# Reshaping a nanobody against a Microbulbifer thioredoxin domain protein

The target is a thioredoxin domain-containing protein from the bacterium Microbulbifer, and the sequence used here may be just one domain of it. The binding site combines a helical patch, an exposed strand and nearby loops rich in aspartate.

Target sequence: MKITLVKKILADGSPCAKCRDVQQKLEENDQLRFIDQTLIADMRDEQSPGLQLARKYNVERAPFFVVEEEGREPQIYTVYFKLVKDVLQKKAEESKLAS

Starting nanobody: QVQLQESGGGLVQPGGSLRLSCAASGDFSSIYRVGWYRQAPGHQRELVAVKYSGRTIEYTESVKGRFTISRDNARKMVYLQMNSLKPEDTAVYYCNAKGHRIEYYTIRPVEYWGQGTQVTVSS

In silico complex, binder last:
Amino acid sequence: MKITLVKKILADGSPCAKCRDVQQKLEENDQLRFIDQTLIADMRDEQSPGLQLARKYNVERAPFFVVEEEGREPQIYTVYFKLVKDVLQKKAEESKLAS
Amino acid sequence: QVQLQESGGGLVQPGGSLRLSCAASGDFSSIYRVGWYRQAPGHQRELVAVKYSGRTIEYTESVKGRFTISRDNARKMVYLQMNSLKPEDTAVYYCNAKGHRIEYYTIRPVEYWGQGTQVTVSS
Repeated sequence: MKITLVKKILADGSPCAKCRDVQQKLEENDQLRFIDQTLIADMRDEQSPGLQLARKYNVERAPFFVVEEEGREPQIYTVYFKLVKDVLQKKAEESKLAS
Repeated sequence: QVQLQESGGGLVQPGGSLRLSCAASGDFSSIYRVGWYRQAPGHQRELVAVKYSGRTIEYTESVKGRFTISRDNARKMVYLQMNSLKPEDTAVYYCNAKGHRIEYYTIRPVEYWGQGTQVTVSS
């Protein structure tokens, strides 16, 4: 399982507020260990990998998560608490002294 | 980048105490997990203790109640207080850290290791 977080930088160069809130929740709950990479979607740079990923999955909201499992379609999460319920709680139960 | 340097190992009698220190250089604020591993001759390296930047702290069963991991962000230090030491605790102890490295628009996990410090518990 691979989990990618995509965060947005706005056209004025500031980070998006919801992205900051979600980042803080991940840090406070010791969930950063489950994030395999974070890609930046910079509105000032069309080449930024986060924007490329947003276009690939046709996602307009930020932040979002891409959850990839071998042999399955990628799952897109735009709601942090749904990612926690569907994915992160299970990974935490399976993982002891890991990551 | 982060570099880790252990100190505080040595020879101690059973029942004694040692405090291991791990000095970090570089971007310590990017570290979300610190830990201690140990390796005895002829054995695989095993996890001893971990501390996440949140509230999670975990110990392997054989050291619970005897060892305490702590982190000092201002001093860029990680500690392992080892009390009630036993001969079975004899090993090389390694400081370990996991954090993030930012390259262009990508943030990826990264792991760092110290060189190890010898702890010997014998009468």

All structures and outcomes here are computed predictions, and none is measured. Residues are numbered sequentially along each chain, not by an antibody scheme.

At the start, the nanobody's CDR2 loop gathers around target Asp30, CDR1 rests on target Leu32 and Arg33, and CDR3 pairs with the target strand at Thr38 and Ile40. Each variant is built on the best design so far and compared with it.

## Y52W/G54H

Binder Tyr52 lies against target Asp30 and Arg33, hydrogen bonding to the latter, while the backbone of binder Gly54 bonds to Asp30. The variant is strongly disfavored by the calculation. No reliable pose emerges, perhaps because two larger residues crowd CDR2.

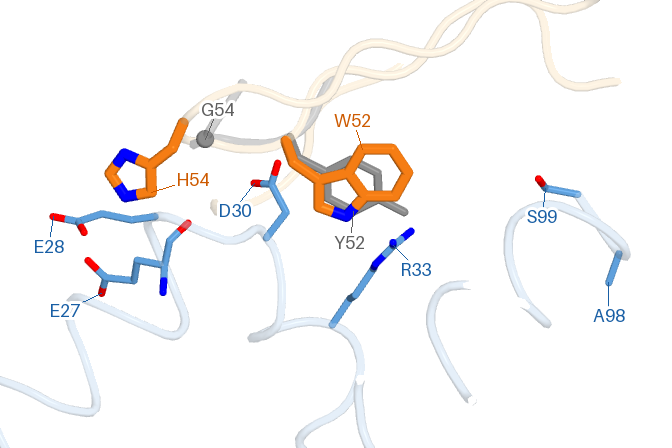
Y52W/G54H near target Asp30 and Arg33, with old side chains in gray, new ones in orange and target residues in blue. Throughout, dashed lines are the polar contacts of just the one model drawn; the text follows the consensus of the predictions, so the two can differ.

## Y32W/Y105T

Binder Tyr32 touches target Leu32 and Arg33. In CDR3, Tyr105 nestles among target Ile40, Asp42, Asp45, Ser48 and Pro49. Predicted binding is much weaker, and the nanobody cannot be placed confidently. Threonine may be too small to replace the ring, though the tryptophan could also contribute.

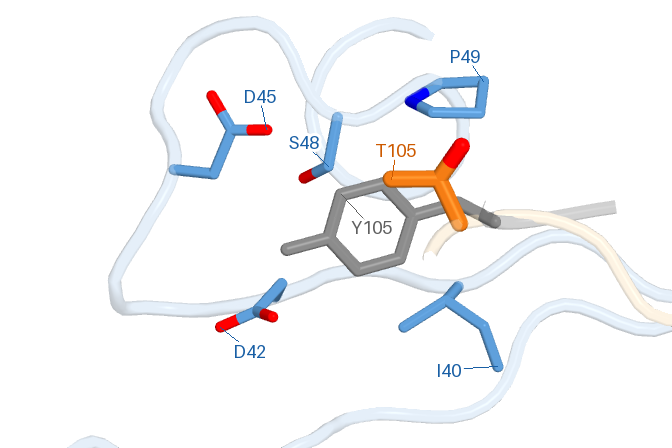
Y105T beside target Ile40, Asp42, Asp45, Ser48 and Pro49.

## Y32Q/E58Y

Binder Tyr32 covers target Leu32 and Arg33, and binder Glu58 hydrogen bonds to the backbone of target Leu97. The mutations are predicted to impair binding severely. Without a dependable pose, the loss of aromatic packing on Leu32 is only a possible cause.

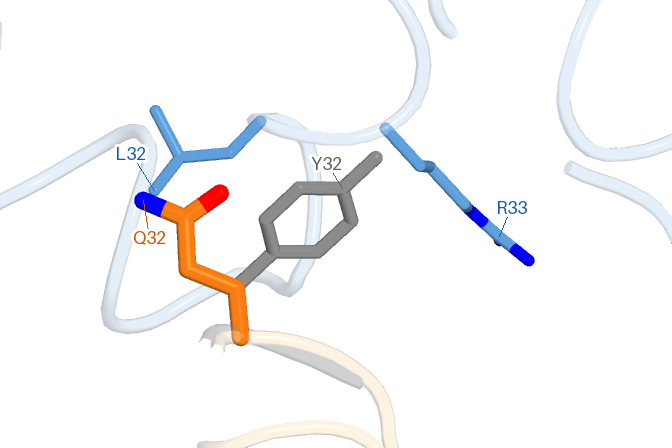
Y32Q near target Leu32 and Arg33, with the variant laid onto the earlier pose.

## R55P/T106V

Binder Arg55 bonds to target Asp30 through its backbone, and binder Thr106 leans on target Leu39. This variant is predicted to bind more tightly, and both mutations carry forward.

Val106 keeps the Leu39 contact. Pro55 only grazes target Glu28 and Asp30, and binder Tyr52 loses its hydrogen bond to target Arg33. Nonpolar valine may suit leucine better, or proline may stiffen CDR2 enough to offset the lost bonds.

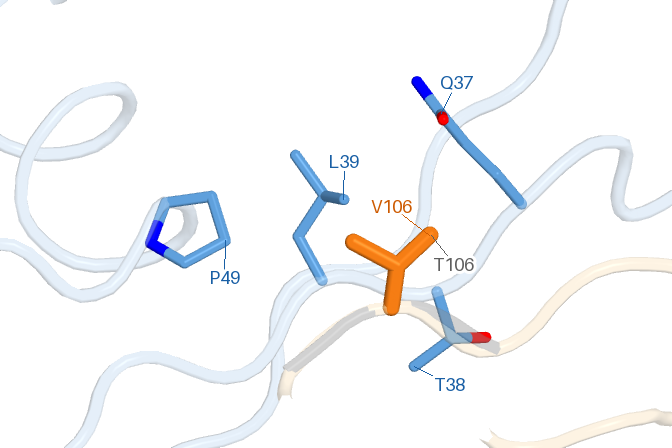
T106V beside target Gln37, Thr38 and Leu39.

## S53R/T56V

Binder Ser53 brushes target Asp30, while binder Thr56 hydrogen bonds to it through both backbone and side chain. The calculation heavily disfavors the pair and yields no trustworthy pose. Valine lacks threonine's hydroxyl, which plausibly matters facing a carboxylate, and arginine adds bulk nearby.

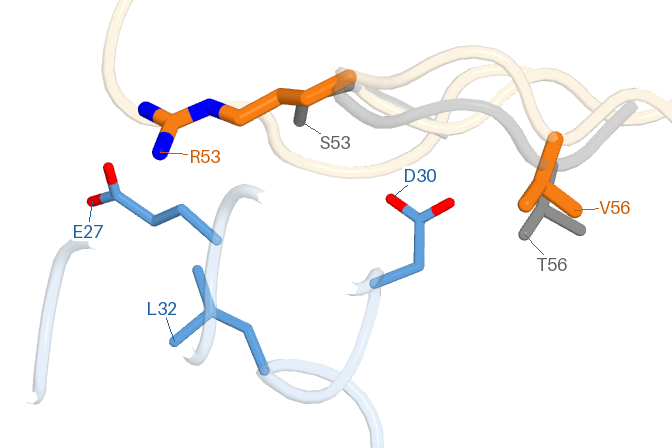
S53R/T56V near target Glu27, Asp30 and Leu32, with the variant laid onto the earlier pose.

## Y32G/I107P

Binder Tyr32 sits on target Leu32 and Arg33, and binder Ile107 pairs backbone to backbone with target Thr38. The variant is predicted to bind far more weakly, with its placement uncertain. Proline has no amide hydrogen and may break the strand pairing, while glycine removes the CDR1 ring.

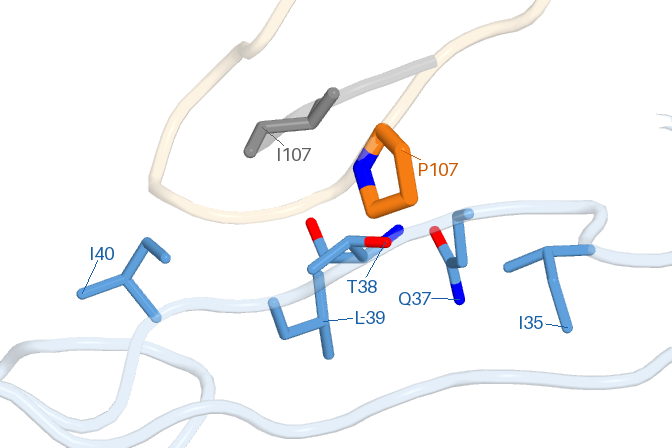
I107P near target Thr38 and Leu39, with the variant laid onto the earlier pose.

## Y32V/Y105F

Binder Tyr32 contacts target Leu32 and Arg33, and binder Tyr105 now hydrogen bonds to both Asp42 and Asp45 of the target. Predicted binding is much weaker, and no convincing pose is found. Phenylalanine cannot make those bonds, but the smaller residue at position 32 may matter too.

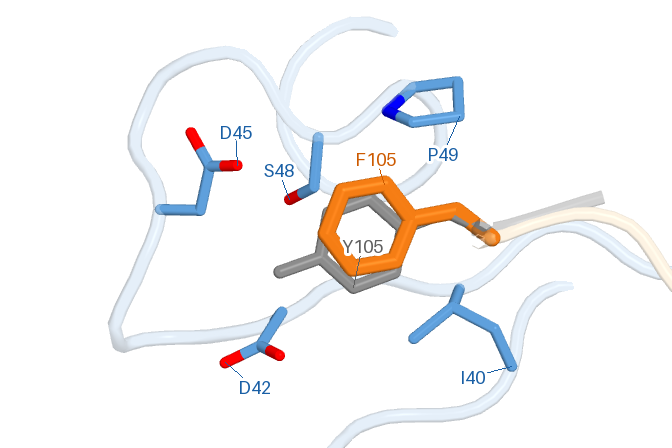
Y105F near target Ile40, Asp42 and Asp45.

## Y104G/I107E

Binder Tyr104 hydrogen bonds to target Asp45, and binder Ile107 lies along target Thr38. The pair is favored by the calculation and joins the best design so far.

Gly104 makes no steady target contact, while Glu107 preserves the packing and backbone bond with Thr38. These contacts do not explain the gain. Glycine might ease the loop's turn, or glutamate might suit the positive charge of nearby target Lys7.

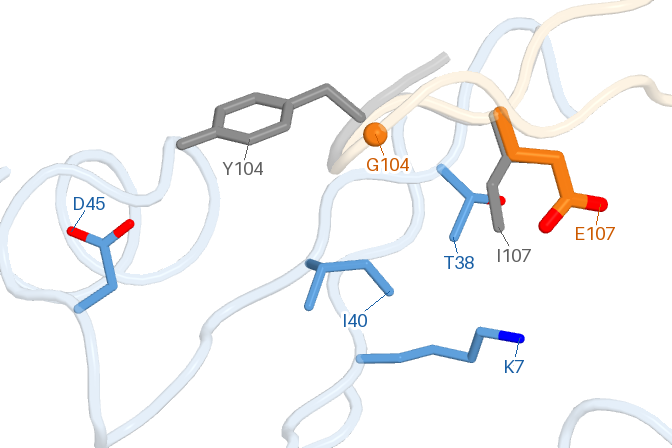
Y104G/I107E with target Lys7, Thr38, Ile40 and Asp45.

## Y52M/G54H

Binder Tyr52 rests on target Asp30 and Arg33, and binder Gly54 offers Asp30 a backbone bond. The mutations are predicted to impair binding greatly.

The pose shifts: Met52 meets target Glu28, and His54 reaches target Gln24, Glu27 and Glu28. Salt bridges form elsewhere, but binder Thr56 loses both bonds to Asp30, suggesting that the new contacts are a poor substitute for that anchor.

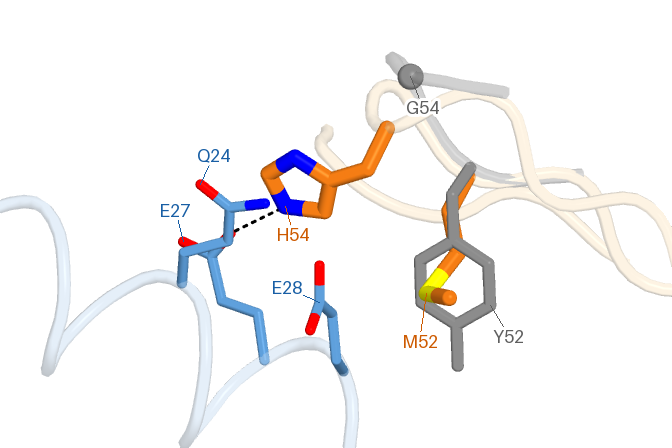
Y52M/G54H near target Gln24, Glu27 and Glu28, with the old binder laid onto the new pose.

## Y52P/Y105H

Binder Tyr52 touches target Asp30 and Arg33, while binder Tyr105 bonds to target Asp42 and Asp45. Predicted binding is far weaker.

His105 keeps the ring's packing but loses the Asp45 bond. Pro52 still touches Asp30, yet binder Gly54 and Thr56 no longer bond to it. The nanobody's own Arg33 pairs with Asp30 instead and approaches target Arg33, probably adding repulsion.

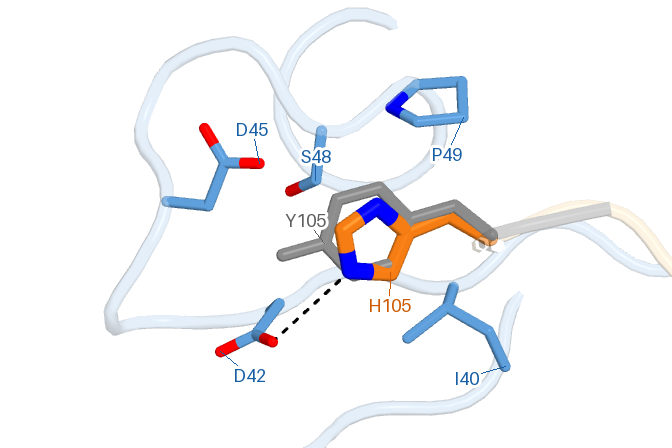
Y105H among target Ile40, Asp42, Asp45 and Pro49.

## Y52K/P109R

Binder Tyr52 spans target Asp30 and Arg33, and binder Pro109 sits against target Asp36. The calculation strongly disfavors this variant.

Arg109 gains a salt bridge and a backbone bond with Asp36, and Lys52 touches Asp30. However, binder Gly54 and Thr56 again release Asp30, and the Arg33 residues of the two chains draw close. Those costs seem to outweigh the gains.

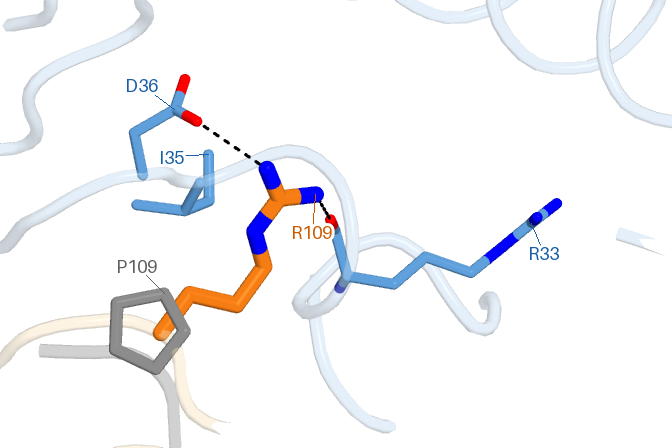
P109R beside target Arg33, Ile35 and Asp36.

## Y52W/E58M

Binder Tyr52 contacts target Asp30 and Arg33, whereas binder Glu58 now only skims target Lys96. The variant is predicted to bind much more weakly.

Trp52 retains both partners, and both new side chains reach target Leu97. Binder Thr56 stops packing against Asp30, hinting at crowding, but the contacts do not explain so large a drop.

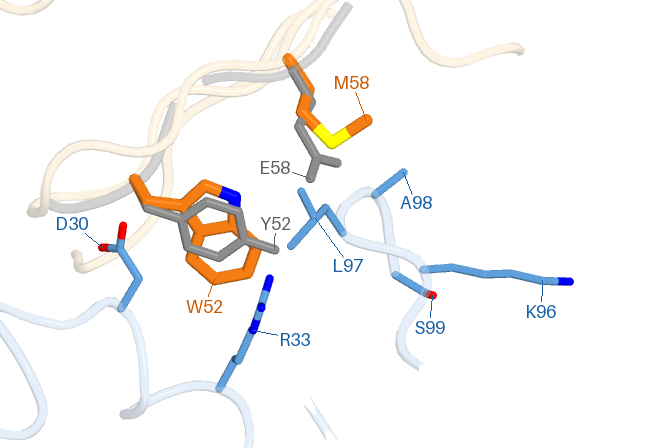
Y52W/E58M near target Asp30, Arg33, Lys96 and Leu97.

## S53T/E107Y

Binder Ser53 lightly touches target Glu27 and Asp30, and binder Glu107 pairs with target Thr38. Predicted binding is essentially unchanged, so neither mutation is kept.

Thr53 behaves like serine, and Tyr107 retains the pairing while adding contact with target Ile40. The backbone at position 107 may count for more than its charge.

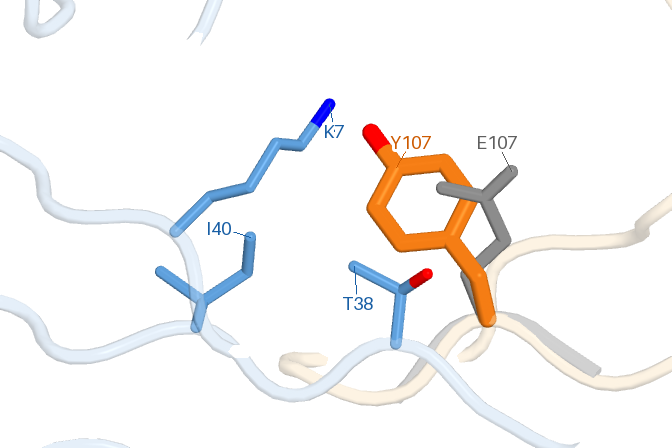
E107Y with target Lys7, Thr38 and Ile40.

## I102A/V110A

Neither Ile102 nor Val110, both in CDR3, makes steady contact with the target. Trimming them is predicted to improve binding, and both alanines carry forward.

They make no lasting target contact either, although binder Ser53 now settles against target Glu27. The benefit is presumably indirect, perhaps through loop shape.

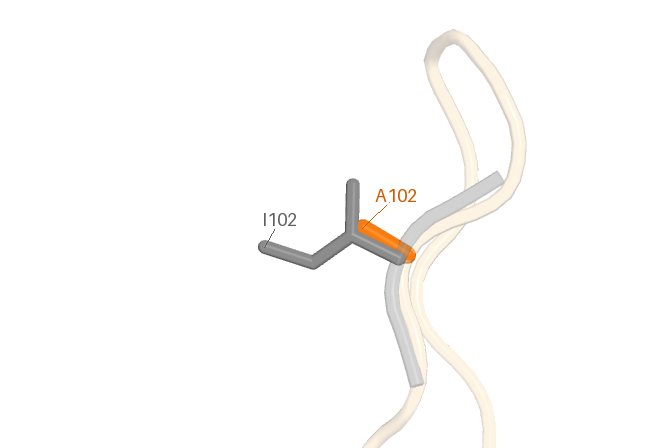
I102A, with no target residue close enough to be drawn.

## Y52H/P109T

Binder Tyr52 leans on target Asp30 and Arg33, and binder Pro109 on target Asp36. The pair is sharply disfavored by the calculation.

His52 keeps both neighbors, while Thr109 trades Asp36 for a bond to the backbone of target Ile35. Binder Ser53 swaps its packing on target Glu27 for a bond to that residue's backbone. These modest changes offer no clear explanation.

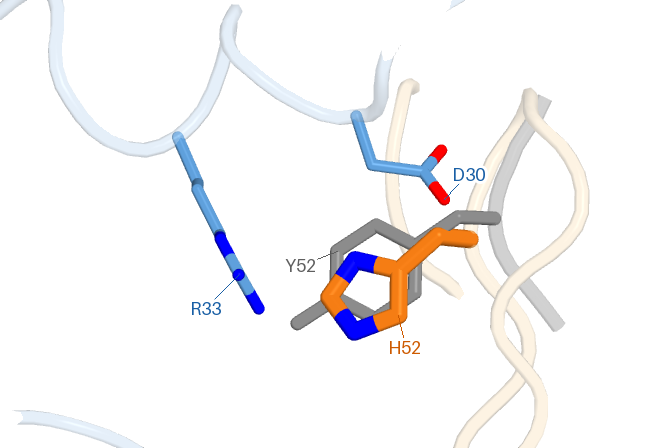
Y52H beside target Asp30 and Arg33.

## G54A/R108Y

The backbone of binder Gly54 bonds to target Asp30, and binder Arg108 hydrogen bonds to target Gln37. Predicted binding is much weaker.

Both bonds vanish, leaving Ala54 grazing target Glu28 and Tyr108 grazing target Asp36. Binder Thr56 also loses its Asp30 bonds, so even a methyl group at position 54 may distort the turn.

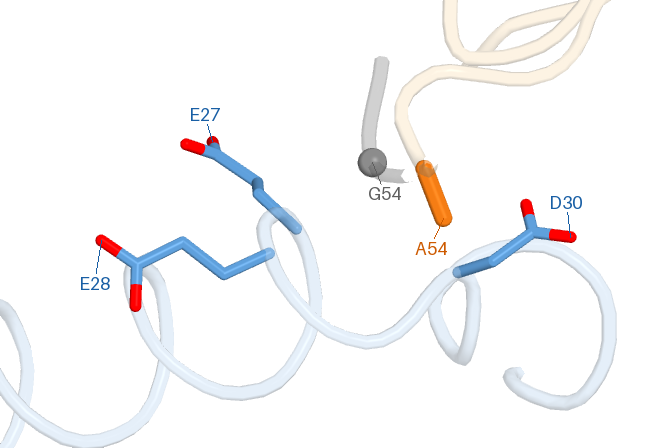
G54A near target Glu27, Glu28 and Asp30.

## Y52R/V106A

Binder Tyr52 covers target Asp30 and Arg33, and binder Val106 presses on target Leu39. These mutations are predicted to impair binding severely.

Arg52 forms a salt bridge with Asp30 but sits near the like charge of target Arg33, and binder Gly54 and Thr56 lose their Asp30 bonds. Ala106 scarcely reaches Leu39. Either change could be responsible.

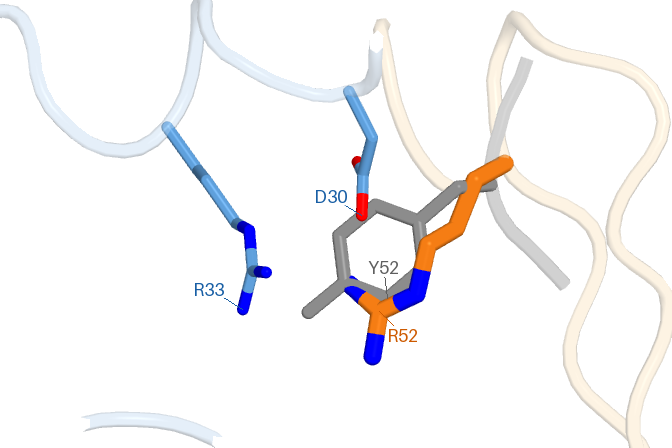
Y52R beside target Asp30 and Arg33.

## Y32F/E58V

Binder Tyr32 rests on target Leu32 and Arg33, while binder Glu58 by now has no steady partner. The calculation finds little difference, and the best design so far stands.

Phe32 keeps both contacts, and Val58 brushes target Leu97 and Ala98. The hydroxyl at position 32 appears dispensable when the ring remains.

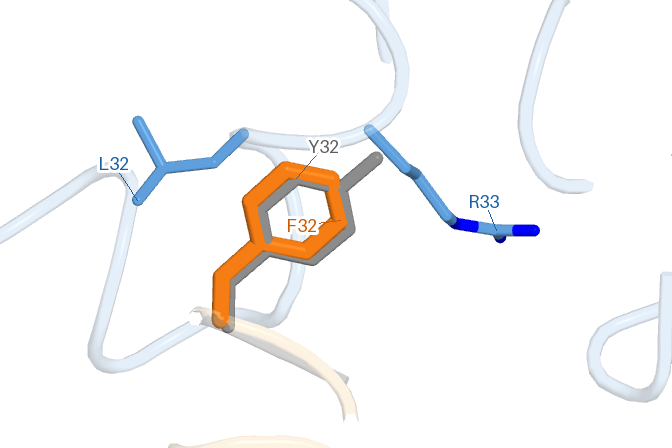
Y32F against target Leu32 and Arg33.

## G54Q/Y105G

Binder Gly54 bonds to target Asp30, and binder Tyr105 fills the patch around target Asp42 and Asp45. The variant is predicted to bind far more weakly and has no reliable pose. It probably disturbs both anchors, crowding the CDR2 turn and stripping a ring from CDR3.

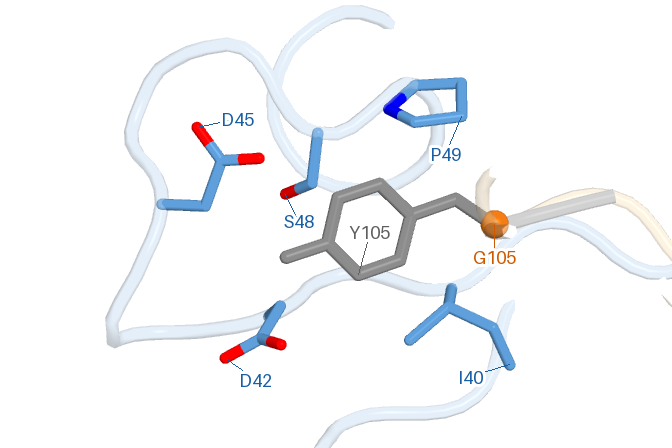
Y105G with target Ile40, Asp42, Asp45, Ser48 and Pro49.

## The resulting design

The best design overall carries R55P/I102A/Y104G/T106V/I107E/V110A. Its predicted binding is much stronger than the starting nanobody's, and its interface is modelled with confidence.

Final sequence: QVQLQESGGGLVQPGGSLRLSCAASGDFSSIYRVGWYRQAPGHQRELVAVKYSGPTIEYTESVKGRFTISRDNARKMVYLQMNSLKPEDTAVYYCNAKGHRAEGYVERPAEYWGQGTQVTVSS

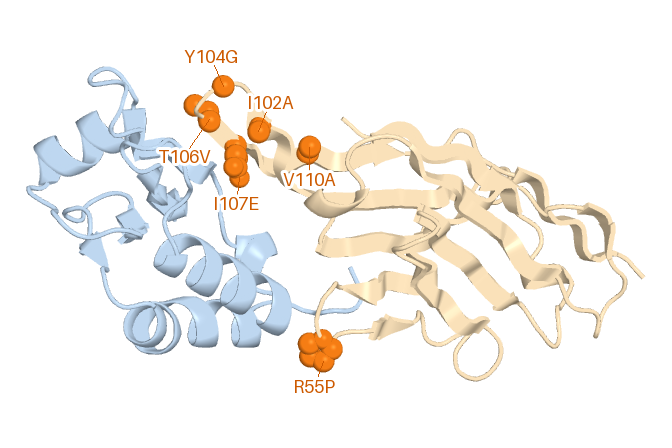
The final complex, with the target in pale blue, the binder in pale orange and side chains that differ from the start as orange spheres.

## What this target wants from a binder

Mutations come in pairs throughout, so preferences at single positions are inferences. Around target Asp30, the predictions favor a compact CDR2 turn of neutral hydrogen bond donors: the binder's Gly54 backbone and the backbone and hydroxyl of Thr56, with Tyr52 alongside. Binder position 32 suits tyrosine or phenylalanine against target Leu32 and Arg33.

Along the strand, they favor backbone pairing from binder positions 105 and 107 to target Ile40 and Thr38. Binder Tyr105 supplies a ring for packing and a hydroxyl for target Asp42 and Asp45, while Val106, Arg108 and Pro109 meet target Leu39, Gln37 and Asp36. Binder position 107 accepts glutamate or tyrosine, and small residues suit 102, 104 and 110.

The calculation disfavors variants that replace binder Tyr52 or Tyr105, enlarge Gly54, remove the Thr56 hydroxyl or put proline at 107. New salt bridges do not rescue predicted binding in any variant that gives up the hydrogen bonds around target Asp30.